# Tuning a nanobody against a bacterial PF04002 family protein

The target, a bacterial PF04002 family protein or one domain of it: MFMVLYLDNQHRLLESETLFAGSVNHVQVHSREVVKSALRFNAAAVVLAHNHPSGDPEPSQCDRNITGRLKEALELVDVKTLDHLVVGRDGIVSFAERGWL

The starting nanobody: EVQLVESGGGLVQPGGSLTLSCAASGFTYPLDVMAWYRQAPGKKRELVAGIIVGVIPFYMDSVKGRFTISRDNAKNSVYLQMNSLRAEDTAVYYCARKLIKQTYDDEGYFSWGQGTLVTVSS

Backbone model:
Amino acid sequence: MFMVLYLDNQHRLLESETLFAGSVNHVQVHSREVVKSALRFNAAAVVLAHNHPSGDPEPSQCDRNITGRLKEALELVDVKTLDHLVVGRDGIVSFAERGWL
Amino acid sequence: EVQLVESGGGLVQPGGSLTLSCAASGFTYPLDVMAWYRQAPGKKRELVAGIIVGVIPFYMDSVKGRFTISRDNAKNSVYLQMNSLRAEDTAVYYCARKLIKQTYDDEGYFSWGQGTLVTVSS
Repeated sequence: MFMVLYLDNQHRLLESETLFAGSVNHVQVHSREVVKSALRFNAAAVVLAHNHPSGDPEPSQCDRNITGRLKEALELVDVKTLDHLVVGRDGIVSFAERGWL
Repeated sequence: EVQLVESGGGLVQPGGSLTLSCAASGFTYPLDVMAWYRQAPGKKRELVAGIIVGVIPFYMDSVKGRFTISRDNAKNSVYLQMNSLRAEDTAVYYCARKLIKQTYDDEGYFSWGQGTLVTVSS
């Protein structure tokens, strides 16, 4: 499951959207659709979240690539990507704490 | 300083129900993840369920359909409703909180409670 949380300028949740459920390796994330949703919801920021089927919260290269593409697209429309959280059996990994955002 | 206090654990029969509570002290912060972990004797601590930004729940497959997580923002508390309990649910349950911050400083940290014991036995 890969989700986007759309937030206002006070970081209150406006809406949430599931981009895909199940295997993340074969699903193309369309940044255009995320940008359209962010504008439709009048979002100022987003938080990304997903889990790994393996239970290991360590982000994959695919996770980093998807995050980078979304961040770049959202920045063009003045929407800030605050963090990407990867939820696993042993813990939660934050992209922001890793310095990747 | 954030402190987490769990309560609601106890002895329950298989098929029974319990509600765990976790109260977070200190400043209310809207961007967080609150989660329940559990650790059974001789096993690693594992994620059970969590709630992102007080509204988006997630569950591990082993508890889906049986457990429900919820949050009361006014009380800064998280609840885990556990139904249809099984012997394998016996564990110490820990509440955890992670603040969501896009920052480079020391405010993005993960806090743990002391745990509350749940025993499922006849």

The site is a largely hydrophobic stretch of target strands, including M3, L5, L7, L85 and V87, bordered by loops and a helix carrying E97. Numbering is sequential along each chain and follows no antibody scheme. All structures and binding effects here are a model's presumably reasonable guesses, not measurements.

Each variant is built from and compared with the reference, the best design so far, which is initially the starting nanobody. Edits are always on the binder, and target residues are labelled as such.

## 1. Positions 55 and 58

V to R at position 55 and F to I at position 58 leave predicted binding flat, so the reference stays. R55 still lies against target L13, and I58 against target V87. Arginine's hydrocarbon stem and isoleucine can plausibly supply similar nonpolar contact.

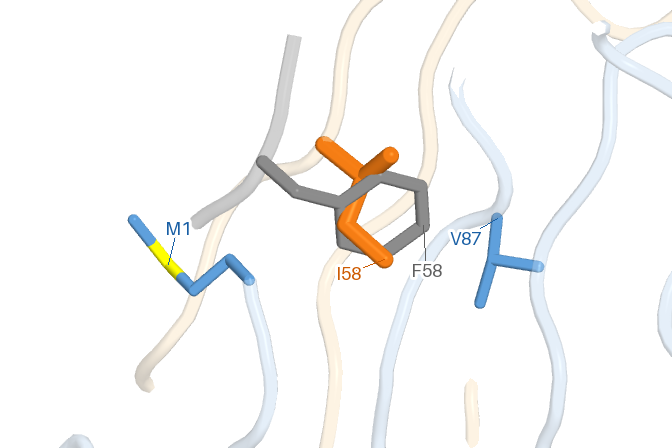
F to I at position 58, with the old side chain gray, the new one orange, and target M1 and V87 blue. Dashes in these pictures mark polar contacts in a single prediction; the text follows the consensus of the predictions, so the two can differ.

## 2. Positions 100 and 102

For I to L at position 100 with Q to R at position 102, the predicted outcome is a loss of affinity. In the reference, these CDR3 residues cover target L85 and L82, and Q102 hydrogen-bonds to target K80. The variant cannot be placed reliably, leaving the cause open, and is dropped.

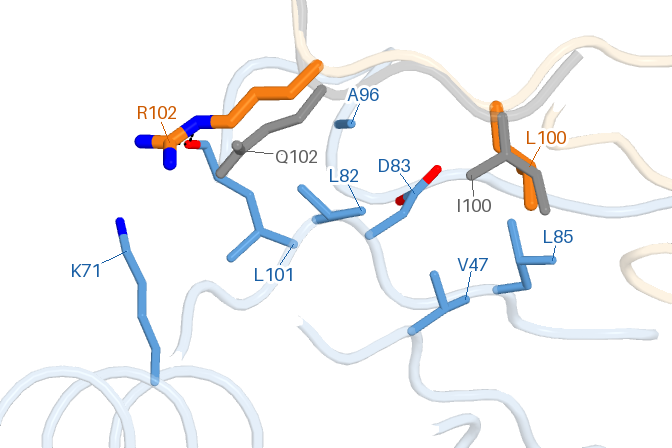
I to L at position 100 and Q to R at position 102, with target V47, L82 and L85.

## 3. Positions 56 and 98

According to the prediction, I to G at position 56 and K to R at position 98 make the binder far worse at holding the target. The reference's I56 rests on target M3 and L5, while K98 forms a salt bridge with target E97. No dependable complex emerges. Glycine removes a hydrophobic side chain and arginine reshapes a charged one, so either could be responsible.

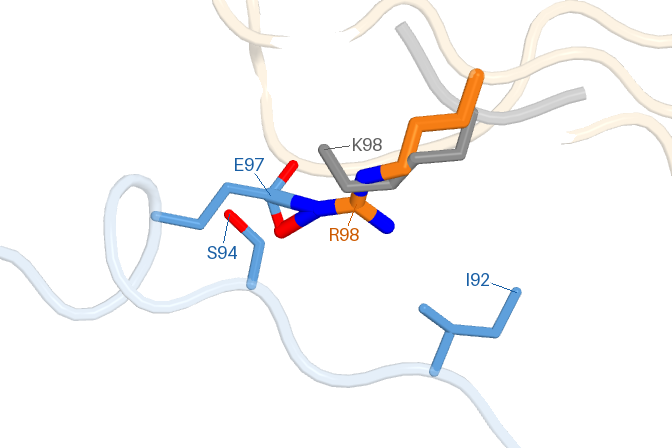
K to R at position 98, with target I92, S94 and E97.

## 4. Position 102

With Q to R at position 102 alone, predicted binding is probably indistinguishable from the reference, which stays. R102 gives up the hydrogen bond to target K80 and only grazes target L82. That bond thus seems dispensable, and suspicion in variant 2 falls on leucine at 100.

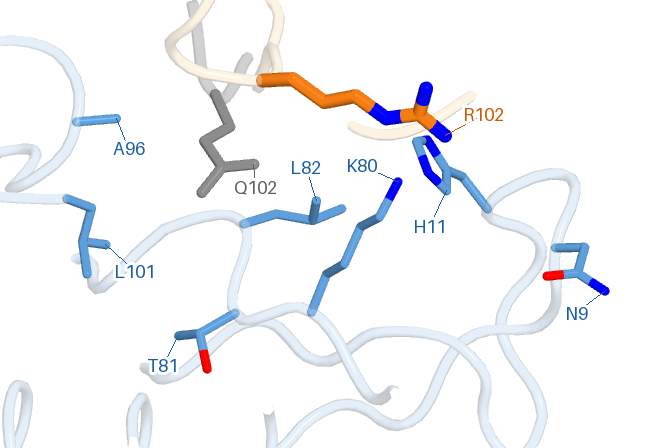
Q to R at position 102, with target K80, T81 and L82.

## 5. Positions 30 and 31

P to Q at position 30 and L to Q at position 31 send predicted binding far down. In the reference's CDR1, P30 brushes target H11, and L31 sits against target L7 and H11. The variant's placement is uncertain, but losing proline's rigidity or leucine's nonpolar surface could explain the drop.

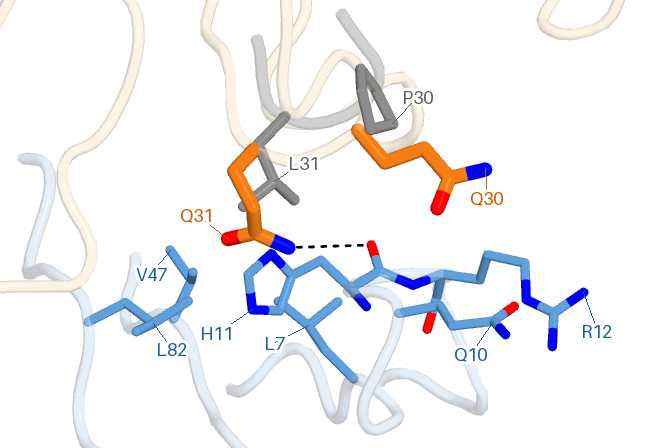
P to Q at position 30 and L to Q at position 31, with target L7 and H11.

## 6. Position 53

For V to L at position 53, the prediction is a gain of affinity. This CDR2 residue meets target L5 both before and after, and leucine's longer reach presumably fits the hydrophobic strand surface better. This variant becomes the reference.

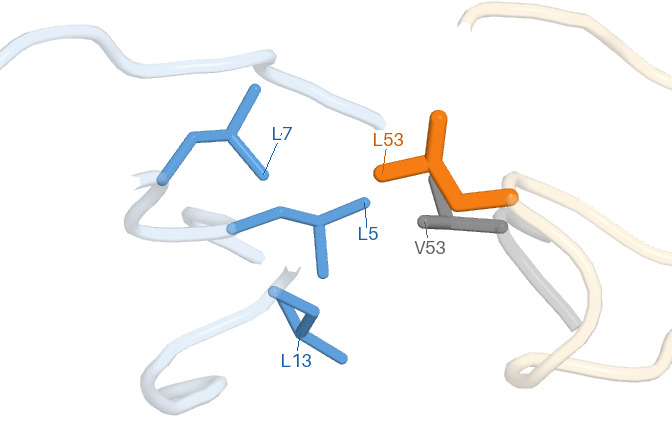
V to L at position 53, with target L5, L7 and L13.

## 7. Positions 31 and 109

As modelled, L to S at position 31 and Y to E at position 109 leave the binder much worse at holding the target. Beforehand, L31 leans on target H11 and Y109 skims target E97. Afterwards, no trustworthy arrangement is found. Serine may sacrifice packing, and glutamate may repel target E97.

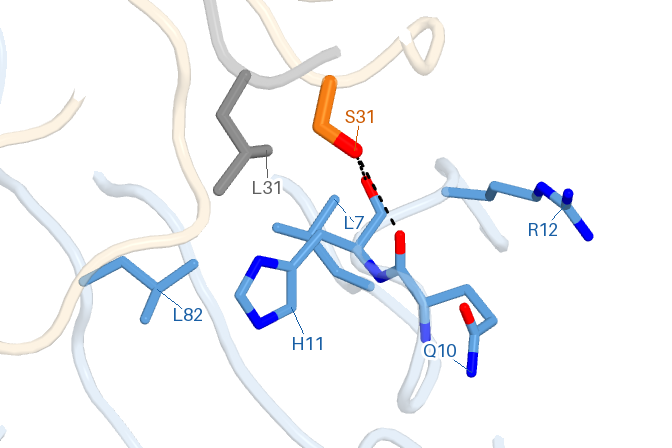
L to S at position 31, with target L7, H11 and L82.

## 8. Positions 52 and 101

With I to F at position 52 and K to G at position 101, binding is expected to be far tighter, and both edits enter the reference. I52 only grazes target L5, A49 and L85, whereas F52 presses against these and target M3. G101 replaces lysine's glancing contacts with a backbone hydrogen bond to target D83, perhaps by letting CDR3 settle closer.

Elsewhere, Q102 gains a backbone hydrogen bond to target E97, and V33 and I56 reach target I92 and L13, while L47, F58 and M60 lose some packing. Neither edit can be credited alone.

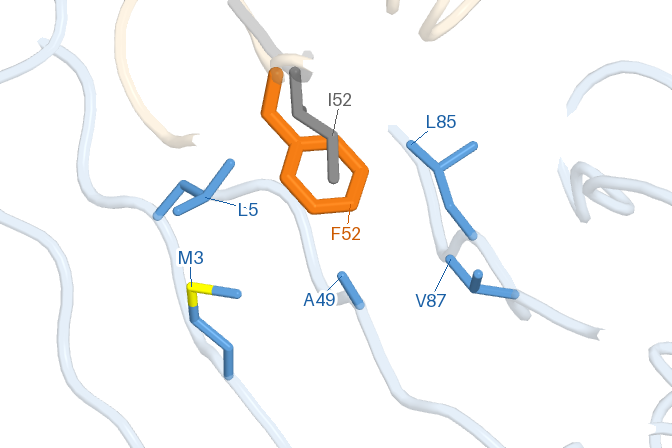
I to F at position 52, with target M3, L5, A49 and L85.

## 9. Positions 52 and 110

F to I at position 52 and F to L at position 110 move predicted binding up, giving a new reference. The restored I52 keeps only the packing against target L5, which L53 loses. Neither residue at 110 touches the target steadily, so the contacts do not explain the gain. A ring at 52 is evidently not required.

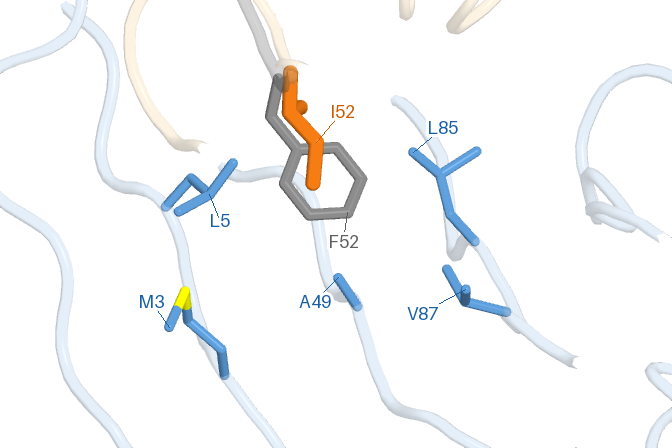
F to I at position 52, with target M3, L5, A49 and L85.

## 10. Position 101

For G to H at position 101, the predicted outcome is essentially unchanged affinity, so glycine stays. H101 preserves the backbone hydrogen bond to target D83 while adding packing and a hydrogen bond with target L82. The preserved bond may matter more than side-chain size.

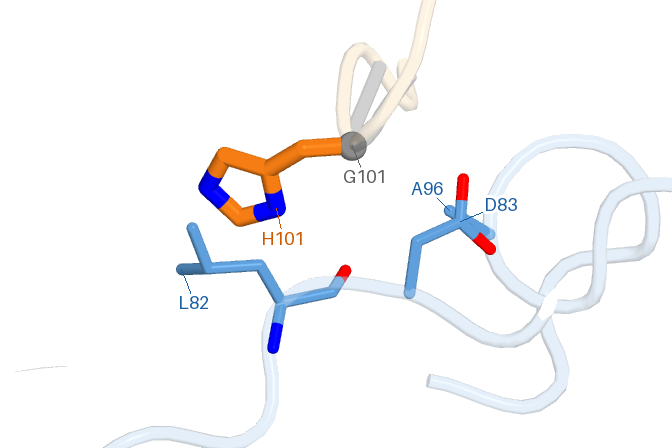
G to H at position 101, with target L82, D83 and A96.

## 11. Positions 98 and 101

According to the prediction, K to R at position 98 and G to E at position 101 greatly weaken the binder's hold, leaving no reliable complex. The reference's K98 engages both target E97 and the backbone of target I92, a geometry arginine may not match. Glutamate at 101 could also bring negative charge beside target D83.

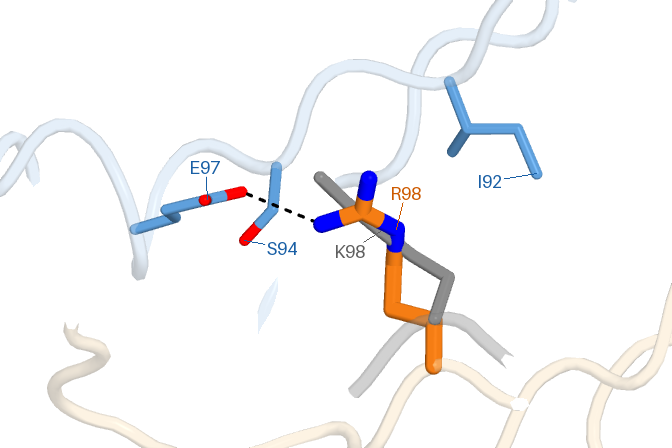
K to R at position 98, with target I92, S94 and E97.

## 12. Positions 31 and 58

With L to Y at position 31 and F to L at position 58, modelled binding is probably looser. Y31 adds a hydrogen bond to target H11, and L58 still meets target V87. Despite gains elsewhere, including a salt bridge from K44 to target D90, V33 leaves target I92 and I100 leaves target V47. The lost packing may outweigh the new contacts.

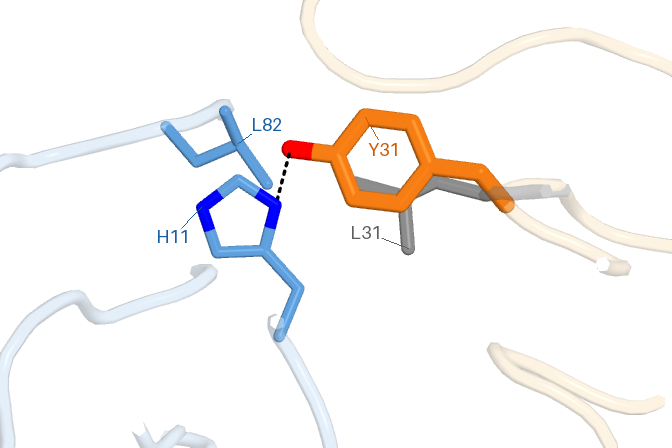
L to Y at position 31, with target H11 and L82.

## 13. Positions 101 and 109

G to K at position 101 and Y to L at position 109 take predicted binding sharply down. L109 still lies against target E97, but K101 lacks the backbone bond to target D83. I100 and T103 also lose target V47 and A96, suggesting that CDR3 sits less snugly.

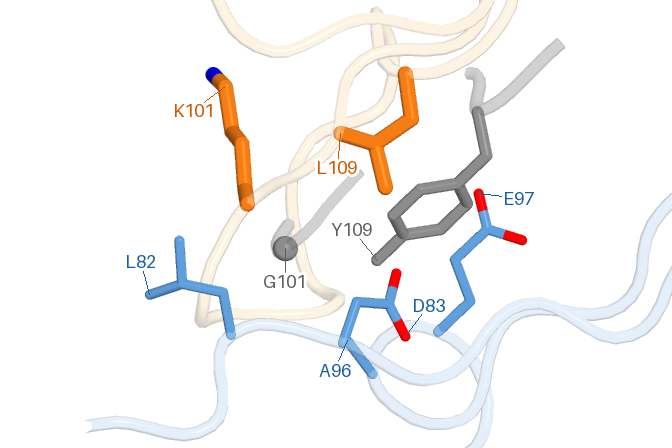
G to K at position 101 and Y to L at position 109, with target D83, A96 and E97.

## 14. Position 33

For V to Y at position 33, the prediction is a large loss of affinity. This CDR1 residue keeps target I92 and adds target L85. Some other packing appears too, but Y37 loses target G91, I56 loses target L13, and L47 loses its backbone bond to target R89. The bulky ring likely shifts the binder out of position.

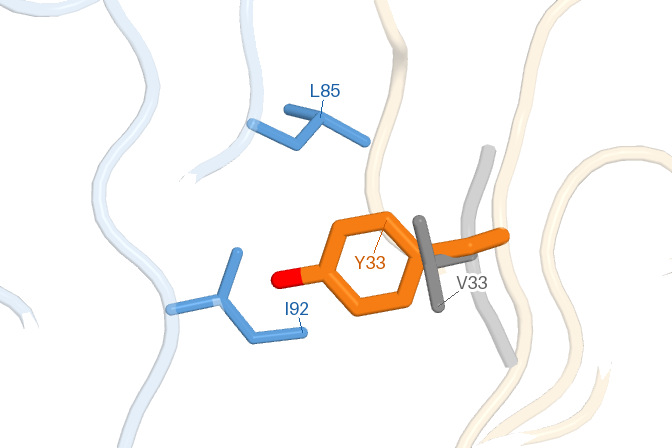
V to Y at position 33, with target L85 and I92.

## 15. Positions 31 and 100

As computed, L to N at position 31 and I to Y at position 100 make the binder far worse at holding the target. In the reference, L31 contacts target H11, and I100 nestles among target V47, D83 and L85. The variant has no convincing placement. Asparagine may be too polar, or tyrosine too large.

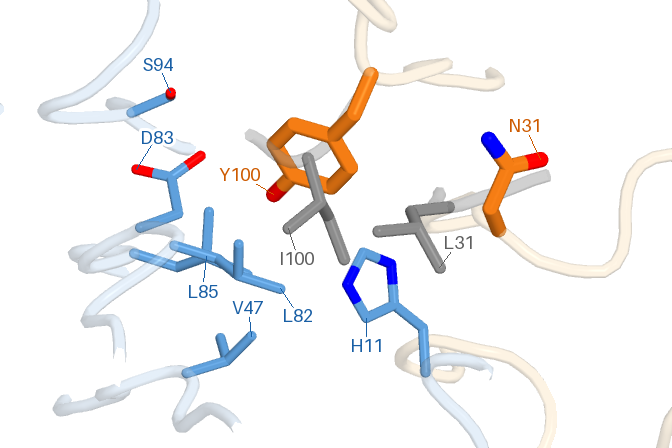
L to N at position 31 and I to Y at position 100, overlaid on the reference pose, with target H11, V47 and L85.

## 16. Positions 99 and 101

With L to F at position 99 and G to T at position 101, binding is expected to be much looser. F99 loses leucine's faint contacts with target D83 and S94, while T101 forfeits the backbone bond to target D83. New packing by L53 and Y104 apparently cannot compensate. Branched threonine may restrict the loop's shape, though its effect is not isolated.

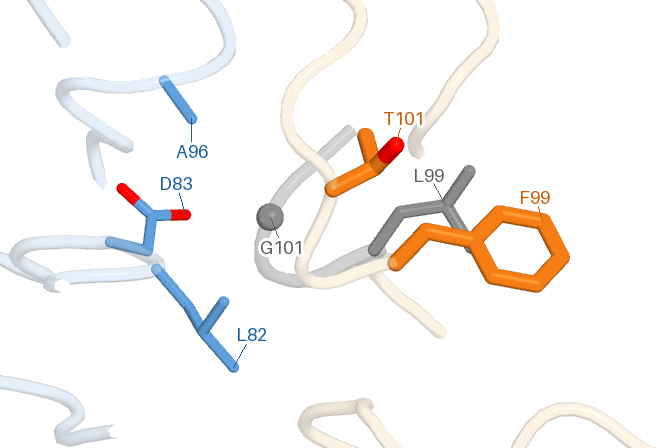
L to F at position 99 and G to T at position 101, with target L82, D83 and A96.

## 17. Positions 52 and 102

I to K at position 52 and Q to I at position 102 bring predicted binding far down, with no dependable structure. Lysine would put a charge where I52 meets hydrophobic target L5. Isoleucine might also disturb the backbone bond between Q102 and target E97.

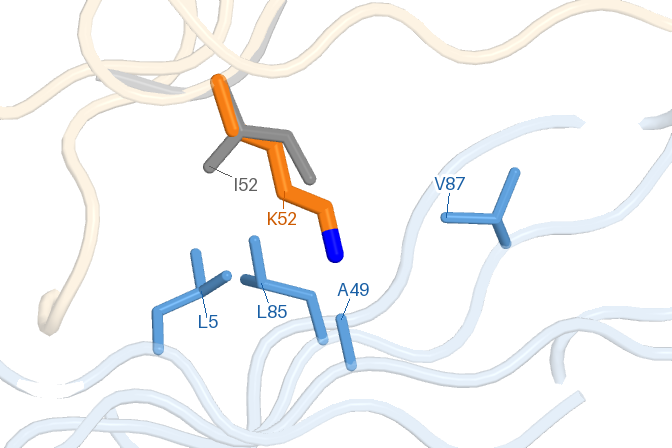
I to K at position 52, overlaid on the reference pose, with target L5, A49, L85 and V87.

## The resulting design

Variant 9 is the best overall, with a confidently modelled interface and far better predicted binding than the start. It carries V to L at position 53, K to G at position 101 and F to L at position 110.

Its sequence: EVQLVESGGGLVQPGGSLTLSCAASGFTYPLDVMAWYRQAPGKKRELVAGIILGVIPFYMDSVKGRFTISRDNAKNSVYLQMNSLRAEDTAVYYCARKLIGQTYDDEGYLSWGQGTLVTVSS

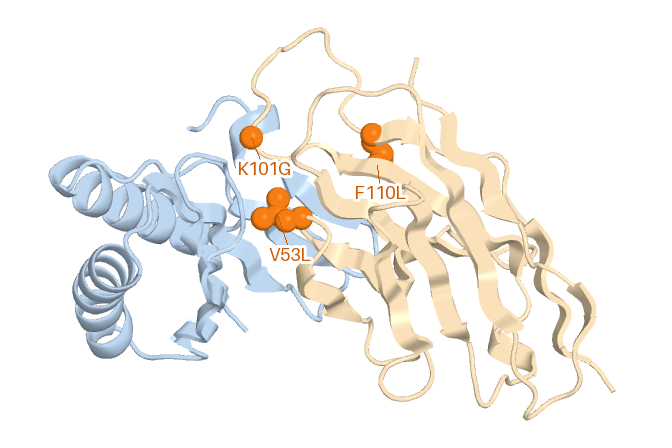
The final complex, with the target pale blue, the binder pale orange, and side chains that differ from the start as orange spheres.

## What this target wants

The predictions favor moderately sized hydrophobic side chains over the target's strands: V33 on target I92, I52 on target L5, L53 on target L7, I56 on target M3, F58 on target V87, and I100 on target V47 and L85. At the edge, they favor leucine at 31 against target H11.

They also favor polar anchors around this patch. K98 pairs with target E97, and the binder's backbone at 47, 101 and 102 bonds to target R89, D83 and E97, respectively. Glycine or histidine suits 101, while 55 and 102 tolerate arginine in the starting design.

The clearest thing to avoid is a bulky ring at 33. Paired edits also argue, less directly, against polar residues at 31, charge at 52, glycine at 56, arginine at 98, leucine or tyrosine at 100, and lysine, glutamate or threonine at 101. Extra contacts alone do not reliably improve predicted binding, especially when they displace existing packing or backbone bonds.